# Mutating a nanobody against the UPF0102 protein F4X08_15115

The surface covered by the nanobody comprised the positively charged end of a helix and a strand near the C-terminus of F4X08_15115, a UPF0102 protein from the FCB group. All structures and binding effects described here came from computation, not measurement.

Target sequence: MAPIPGTHPEDNMTASKQILGSRGESIAEAFLRRKGHAVLARNYRDPVSRCEIDLITRDGDELVFVEVKAGTGRRFGDPHSWVDARKQRHIARAARRFLQERRWHETPCRFDVIGIDLSRNPPGVTHLEHAFWSAV

Starting nanobody: QVQLQESGGGLVQAGGSLRLSCAASGSISNVRYMGWYRQAPGKQRELVAHSRSSRGQYYADSVKGRFTISRDNAKNTVYLQMNSLKPEDTAVYYCNAEVVEEPGTTKEYWGQGTQVTVSS

This is the structural model for those sequences.
């Protein structure tokens, strides 16, 4: 009996993770738009390093690089620990590439994290502004 | 642990008015925005109006000129005055709020909803 697409254990886990990630990003985007952000890019990937940024927005004069953490857990732990140092470096590298491509060397920017709790209905949203600092 | 409680819904004839209220309670330090959404049967939840603490107000095009949002920040309460109601306004109305949990961290909360039914 041939497996139906999306029913293989590995495929189900991968598809579920992609679905959770994509849904989380859509919720975060809607939330940021409610706050007055303009969305500039989704799922930006630095073509050289392959480092990624989930959302890039503008909040007034400030450019915001956003990491979205989505899941179905009751708790995500301390919000300040949601992005480890390795991930911070990856986001910063992609952010530097994004700025270089556009020659935006003087633009004020910050790094934010948004947690999406998909076990709630409606999903829970936690926003950590200025979650970490990095030179760009 | 913030809870939002809506009130003021009900049945009203077309052309009539209703005033919705939503009070936030619990451990509240600062509220960034409060607003109203609605969801009609079989449709997605849509933004109706919201008020940001340091910025003006937003209204969906379908309600401009008929609905007015206002806030009482001292009571952490938002109101939606709904005038010239149409059958198309029939929906469950939900309050939402963005609350500061600690410096640099906010959370979004939703109420349970209140039914508004506008009859012809």
């Amino acid at each position: 009996m041939a497996p139906i697409p999306g029913t293989h254990p590995e495929d189900n886990m991968t598809a579920s993770k992609q679905i959770l990630g994509s849904r989380g990003e859509s919720i975060a985007e809607a939330f940021l738009r409610r706050k007055g952000h303009a969305v500039l890019a989704r799922n930006y990937r630095d073509p050289v390093s392959r480092c990624e940024i989930d959302l890039i927005t503008r909040d007034g004069d400030e450019l915001v690089f956003v990491e979205v953490k989505a899941g179905t857990g009751r708790r995500f732990g301390d919000p300040h620990s949601w992005v480890d140092a390795r991930k911070q470096r990856h986001i910063a590298r992609a952010a530097r590439r994004f700025l270089q491509e556009r020659r935006w060397h003087e633009t004020p920017c910050r790094f934010d994290v948004i947690g999406i709790d998909l076990s709630r209905n409606p999903p829970g949203v936690t926003h950590l502004e200025h979650a970490f600092w990095s030179a760009v | 642990q913030v809870q939002l409680q809506e009130s003021g819904g009900g049945l009203v004839q077309a052309g009539g008015s209703l005033r919705l209220s939503c009070a936030a309670s619990g451990s509240i330090s600062n509220v960034r925005y409060m607003g109203w959404y609605r969801q009609a049967p079989g449709k997605q939840r849509e933004l109706v109006a919201h008020s940001r603490s340091s910025r003006g107000q937003y209204y969906a095009d379908s309600v401009k000129g008929r609905f007015t949002i206002s806030r009482d920040n001292a009571k952490n309460t938002v109101y939606l005055q709904m005038n010239s109601l149409k059958p198309e306004d029939t929906a469950v109305y939900y309050c939402n709020a963005e609350v500061v949990e600690e410096p640099g961290t906010t959370k979004e909360y939703w109420g349970q909803g209140t039914q508004v039914t506008v009859s012809s």

Numbering ran sequentially along each chain, without an antibody numbering scheme. Initially, the binder's CDR3 followed the target strand, with Glu108, Thr106 and Gly104 making backbone hydrogen bonds to target Val125, His127 and Glu129, respectively. Binder Glu108, Glu98 and Arg32 formed salt bridges with target Arg34, Lys35 and Glu129, respectively.

## Round 1: p.Tyr33Glu/p.Thr105Asn

In silico, p.Tyr33Glu/p.Thr105Asn lowered affinity sharply and was discarded. In the binder, CDR1 Tyr33 had rested against target Lys35, while CDR3 Thr105 only grazed the strand. The variant could not be placed reliably, so the cost of losing the aromatic ring could not be separated from that of introducing asparagine.

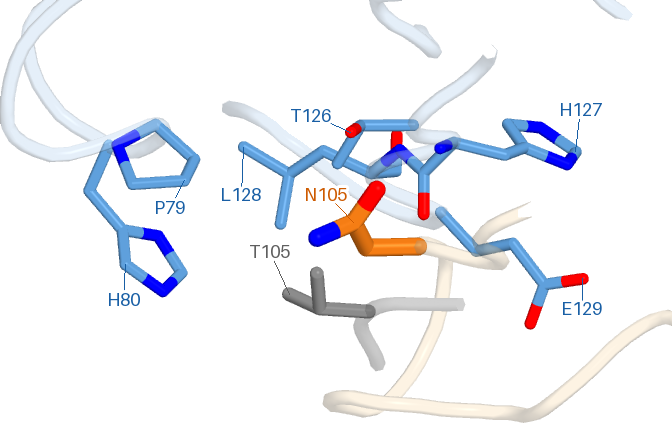
p.Thr105Asn overlaid on the earlier pose near target Thr126 to Glu129, with the old side chain gray, the new one orange and target residues blue. In every panel, a dashed line is a polar contact in that particular model; some don't hold up in repeat predictions, and the text doesn't count them.

## Round 2: p.Gly104Ile/p.Thr105Val

The p.Gly104Ile/p.Thr105Val variant was predicted to perform worse than the starting design, which was retained. Binder Ile104 kept the backbone bond to target Glu129 and reached His80, while binder Val105 met target Leu128. These added contacts did not explain the decline.

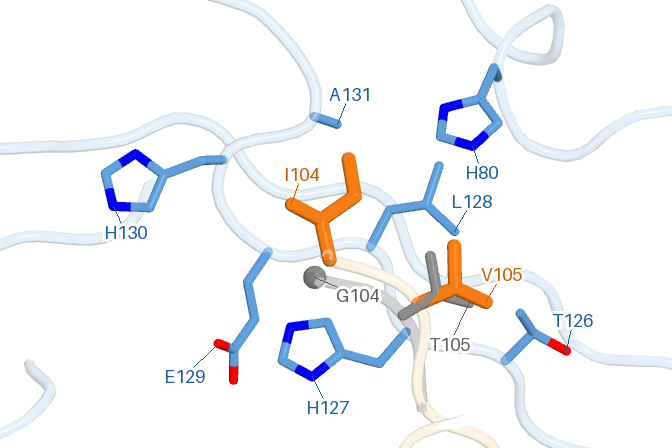
p.Gly104Ile/p.Thr105Val beside target His80, Leu128 and Glu129.

## Round 3: p.Glu101Ile/p.Gly104Arg

Swapping in p.Glu101Ile/p.Gly104Arg gave a stronger predicted binder, which became the best design so far. CDR3 position 101 made no lasting target contact in either form. Binder Arg104 preserved glycine's backbone bond and added hydrogen bonds to the backbone of target Glu129 and His130. Its long, hydrogen-donating side chain plausibly helped, although neither mutation was tested alone.

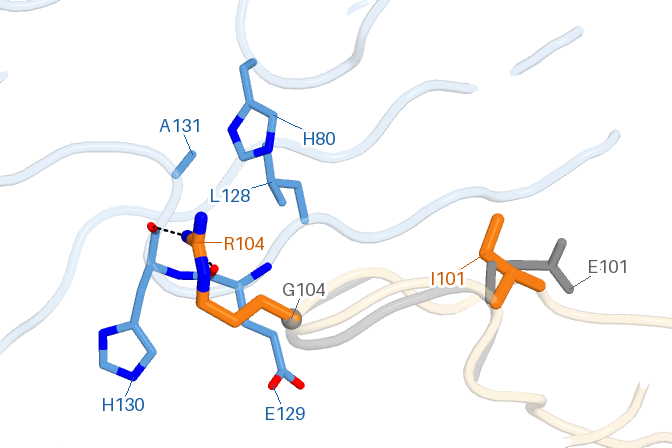
p.Glu101Ile/p.Gly104Arg with target His80 and Leu128 to Ala131.

## Round 4: p.Arg52His/p.Thr106Val

With p.Arg52His/p.Thr106Val, binding was expected to fall far below that of the best design so far. In CDR2, binder Arg52 had lain against target Lys35, a contact the shorter histidine lost. Binder Val106 maintained the backbone bond to target His127 but lacked threonine's hydroxyl. Lost reach at position 52 was the more visible explanation, though either mutation could have contributed.

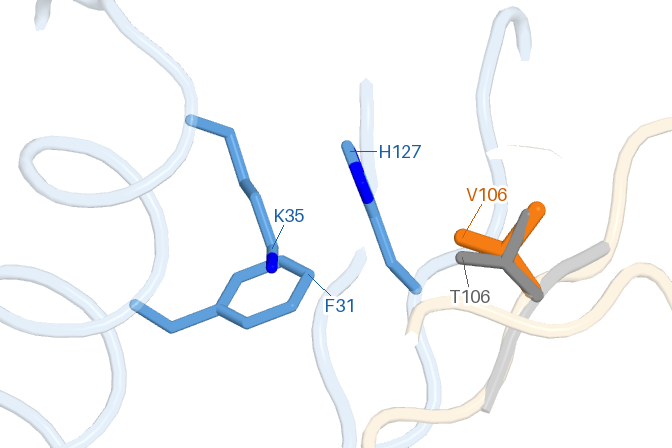
p.Thr106Val among target Phe31, Lys35 and His127.

## Round 5: p.Arg104Tyr/p.Thr105Ile

Engineering in p.Arg104Tyr/p.Thr105Ile left predicted affinity about unchanged, and the pair was not adopted. Binder Tyr104 leaned on target His130 and kept the backbone bond to Glu129, but gave up arginine's additional hydrogen bonds. Binder Ile105 settled against target Pro79 and Leu128, a nonpolar pair suited to its branched hydrocarbon. A loss and a gain may have cancelled.

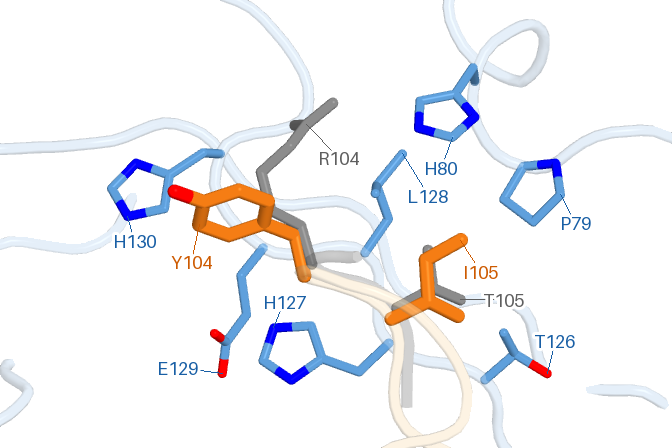
p.Arg104Tyr/p.Thr105Ile near target Pro79, Leu128 and His130.

## Round 6: p.Arg104Tyr/p.Thr105Tyr

Computationally, p.Arg104Tyr/p.Thr105Tyr reduced affinity severely and was set aside. No dependable binding arrangement emerged. The variant differed from that of round 5 only at binder position 105, so tyrosine was clearly less suitable there than isoleucine, perhaps because its ring was too large for the space beside target Pro79 and Leu128.

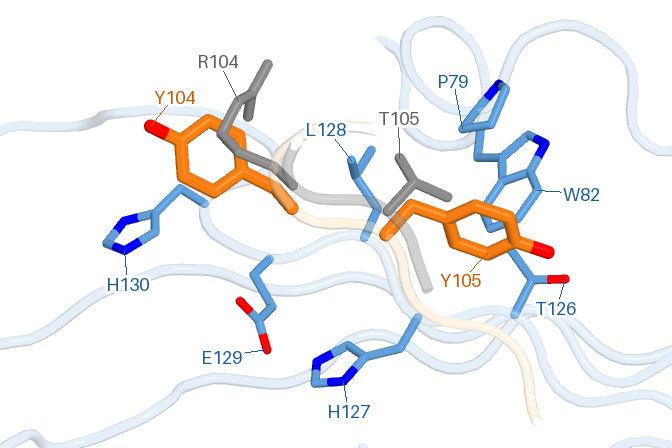
p.Arg104Tyr/p.Thr105Tyr overlaid on the earlier pose near target Pro79, Trp82 and Leu128.

## Round 7: p.Glu98Asp/p.Thr105Ile

The p.Glu98Asp/p.Thr105Ile variant outperformed the best design so far in the predictions and replaced it. In CDR3, the shorter Asp98 retained contact with target Phe31 and the salt bridge to Lys35, while no longer sitting near the like charge of target Glu129. Binder Ile105 again engaged target Pro79 and Leu128, and binder Thr106 gained a hydrogen bond to target Lys35. Reduced repulsion and better nonpolar contact may both have helped.

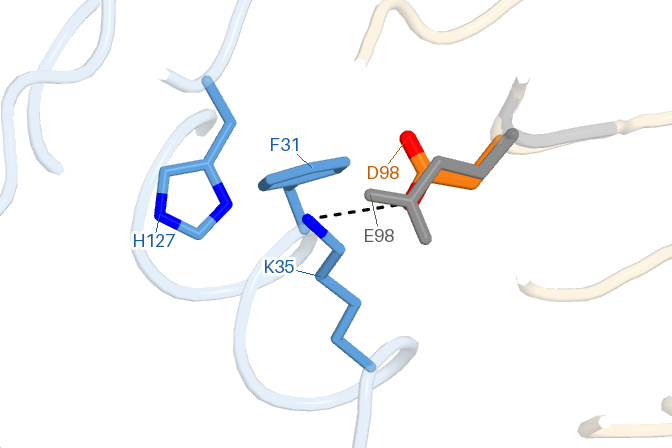
p.Glu98Asp with target Phe31, Lys35 and His127.

## Round 8: p.Arg32Gly/p.Arg104Met

Introducing p.Arg32Gly/p.Arg104Met produced a much weaker predicted binder, which was rejected. Glycine in CDR1 relieved the repulsion between binder Arg32 and target Lys35 but abolished the salt bridge to target Glu129. Binder Met104 still touched target Glu129 and His130 and kept its backbone bond, yet lacked arginine's extra hydrogen bonding. The binder's Arg55 and Thr106 also lost their links to target Asp59 and Lys35, respectively. Removing both positive charges around target Glu129 was a likely cause.

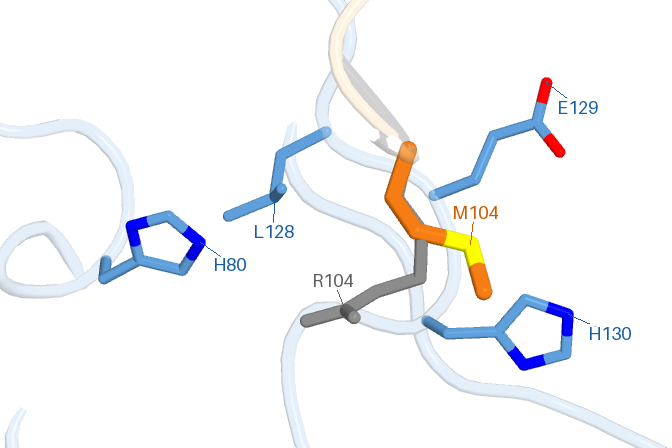
p.Arg104Met beside target His80, Leu128, Glu129 and His130.

## Round 9: p.Arg55Phe/p.Glu108Asn

Expected binding dropped steeply with p.Arg55Phe/p.Glu108Asn, and neither mutation was kept. CDR2 Arg55 had hydrogen-bonded to the backbone of target Gly36 and paired with Asp59, whereas phenylalanine merely brushed Gly36. Binder Asn108 held the backbone bond to target Val125 but, being neutral, lost the salt bridge to Arg34. Binder Asp98 switched from target Lys35 to Arg34, and binder Tyr33 and Tyr37 lost their helix contacts, suggesting that the charge pairs had helped position the nanobody.

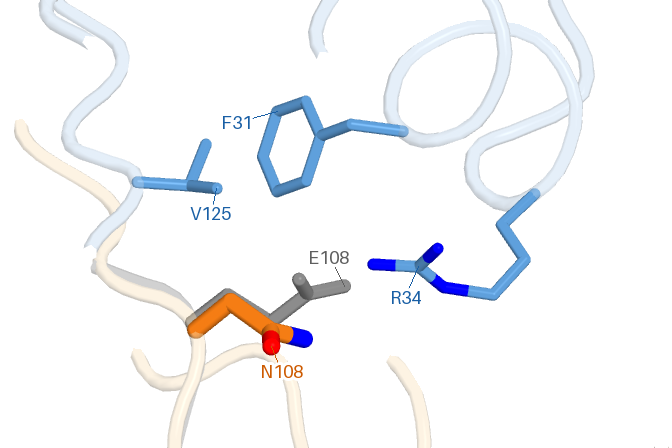
p.Glu108Asn with target Phe31, Arg34 and Val125.

## Round 10: p.Met34Trp/p.Ser53Val

Building in p.Met34Trp/p.Ser53Val made the nanobody a tighter predicted partner and the new best design so far. Neither binder position, 34 in CDR1 or 53 in CDR2, touched the target consistently before or after. Binder His50 gained a hydrogen bond to the backbone of target Arg34, while binder Tyr37 left that residue and binder Arg55 lost its salt bridge to target Asp59. The benefit was presumably indirect, perhaps through altered loop shape.

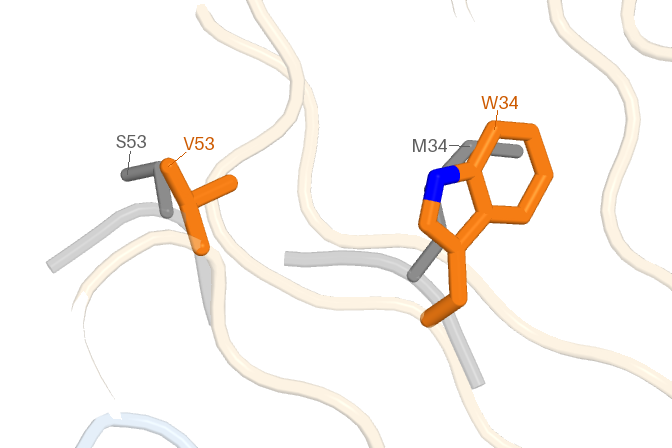
p.Met34Trp/p.Ser53Val, with no target residue near enough to be drawn.

## Round 11: p.Arg52Thr/p.Arg104Tyr

In silico, p.Arg52Thr/p.Arg104Tyr greatly diminished affinity and was dropped. Binder Arg52 had covered target Lys35 and Gly36, and binder Arg104 now also engaged target His80 and Leu128. The variant yielded no trustworthy complex. Because Tyr104 had been tolerated beside Ile105 in round 5, suspicion fell on the short Thr52, although the surrounding design had since changed.

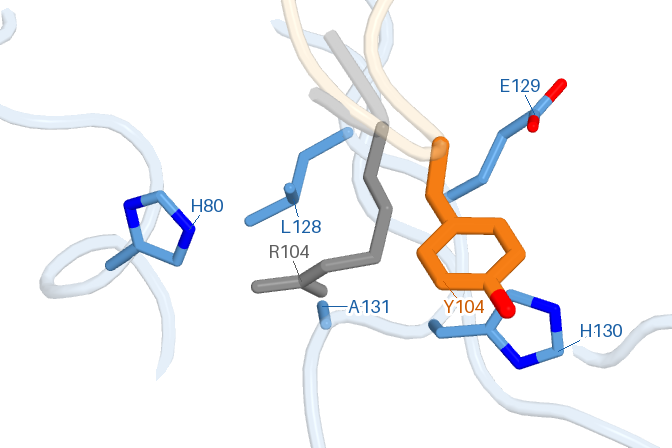
p.Arg104Tyr overlaid on the earlier pose near target His80, Glu129 and His130.

## Round 12: p.Asn96Met/p.Ile105Tyr

The p.Asn96Met/p.Ile105Tyr variant was computed to perform far worse than the best design so far. Binder Asn96, at the base of CDR3, had made only glancing contact with target Arg34, whereas Ile105 had fitted against target Pro79 and Leu128. The uncertain placement of this variant echoed round 6, again suggesting excess bulk at position 105, although Met96 could not be excluded as a cause.

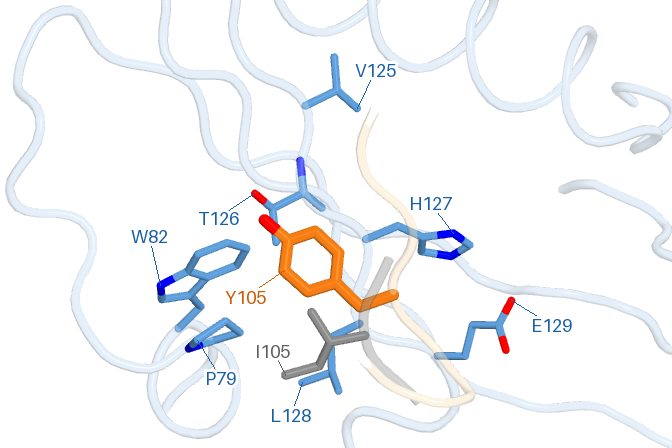
p.Ile105Tyr overlaid on the earlier pose near target Pro79, Trp82 and Leu128.

## Round 13: p.Arg52Tyr/p.Asp98Ile

Substituting p.Arg52Tyr/p.Asp98Ile left a weaker predicted binder, which was not carried forward. Binder Tyr52 stayed against target Lys35 but exchanged Gly36 for Arg34. Binder Ile98 contacted target Phe31, Arg34 and Lys35 without being able to form a salt bridge. Binder Tyr33 also lost helix contacts, and binder His50 its hydrogen bond. Nonpolar contact apparently did not compensate for these losses.

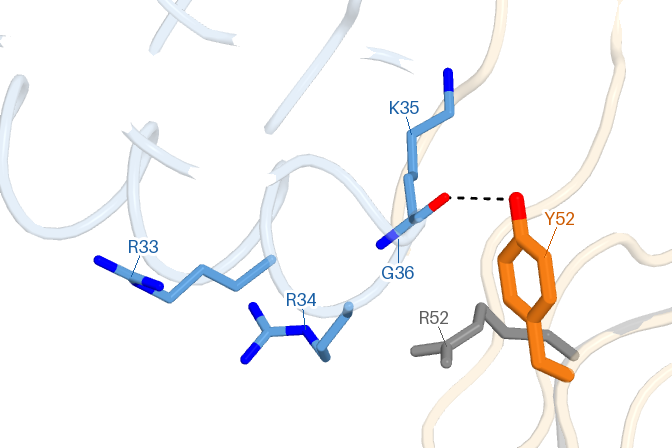
p.Arg52Tyr beside target Arg33, Arg34, Lys35 and Gly36.

## Round 14: p.Tyr33Arg/p.Ile105Gln

Binding was expected to decrease greatly with p.Tyr33Arg/p.Ile105Gln, so the best design so far stood. Binder Tyr33 had spanned target Phe31, Arg34 and Lys35. Arginine instead contacted Arg34 and hydrogen-bonded to its backbone, bringing like charges together. The polar binder Gln105 left target Pro79 and Leu128 for Thr126, and binder His50 and Arg52 lost interactions with the helix end. Both parts of the interface probably suffered.

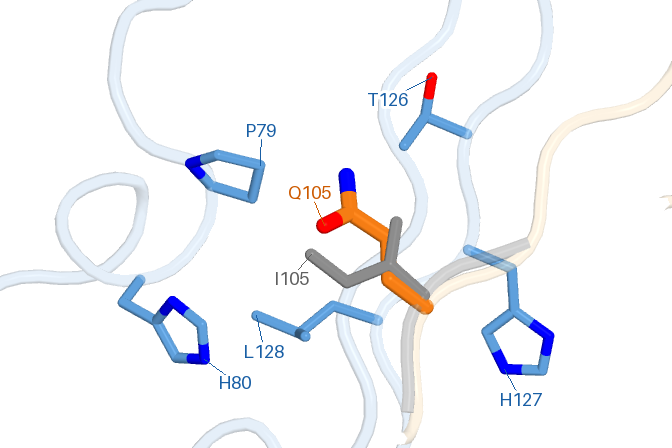
p.Ile105Gln near target Pro79, Thr126 and Leu128.

## Round 15: p.Arg104Leu/p.Ile105Asn

Incorporating p.Arg104Leu/p.Ile105Asn made the nanobody a far looser predicted partner, and the pair was discarded. No convincing complex was obtained. Chemically, binder Leu104 could not reproduce arginine's side-chain hydrogen bonds, and binder Asn105 offered a polar amide to nonpolar target Pro79 and Leu128. Either mismatch might have been responsible.

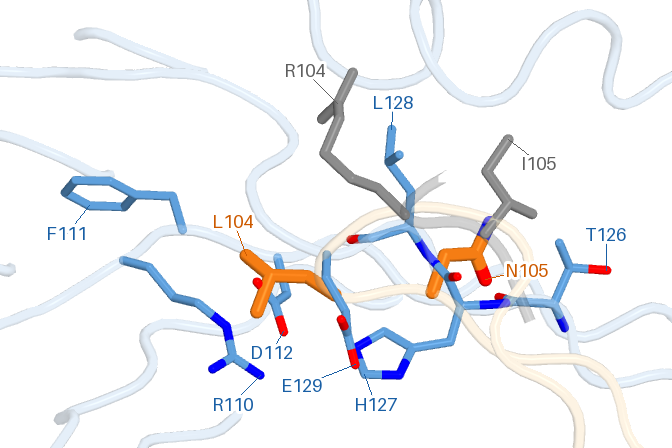
p.Arg104Leu/p.Ile105Asn overlaid on the earlier pose near target Thr126 to Glu129.

## The resulting design

The best design overall came from round 10 and carried p.Met34Trp/p.Ser53Val/p.Glu98Asp/p.Glu101Ile/p.Gly104Arg/p.Thr105Ile. It was predicted to bind far better than the starting nanobody, with a confidently modelled interface.

Final nanobody: QVQLQESGGGLVQAGGSLRLSCAASGSISNVRYWGWYRQAPGKQRELVAHSRVSRGQYYADSVKGRFTISRDNAKNTVYLQMNSLKPEDTAVYYCNADVVIEPRITKEYWGQGTQVTVSS

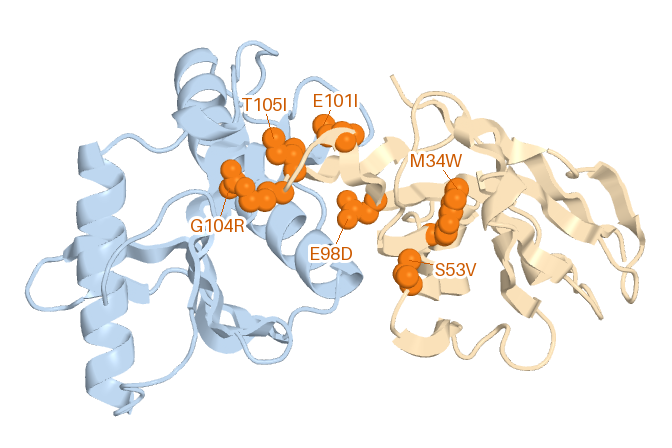
The final complex, with the target pale blue, the binder pale orange and side chains differing from the start shown as orange spheres.

## What the predictions favored

Along the target strand, the predictions favored backbone pairing through binder positions 104, 106 and 108. Arginine suited position 104, offering hydrogen bonds around target His80, Glu129 and His130, although tyrosine was tolerated once. Isoleucine suited position 105, against target Pro79 and Leu128. Binder Arg32 supplied a countercharge for target Glu129, and framework Trp110 covered target Pro122.

At the helix end, the preferred design set acidic binder residues against the target's positive charges, Asp98 against Lys35 and Glu108 against Arg34. These were supported by the binder's aromatic Tyr33, long Arg52 and hydrogen-bonding His50 and Thr106.

Because mutations came in pairs, most individual preferences remained inferences. With that reservation, the predictions argued against tyrosine or polar amides at binder position 105, charged residues at 33, shorter side chains at 52, and removing the charges at 32, 98 or 108.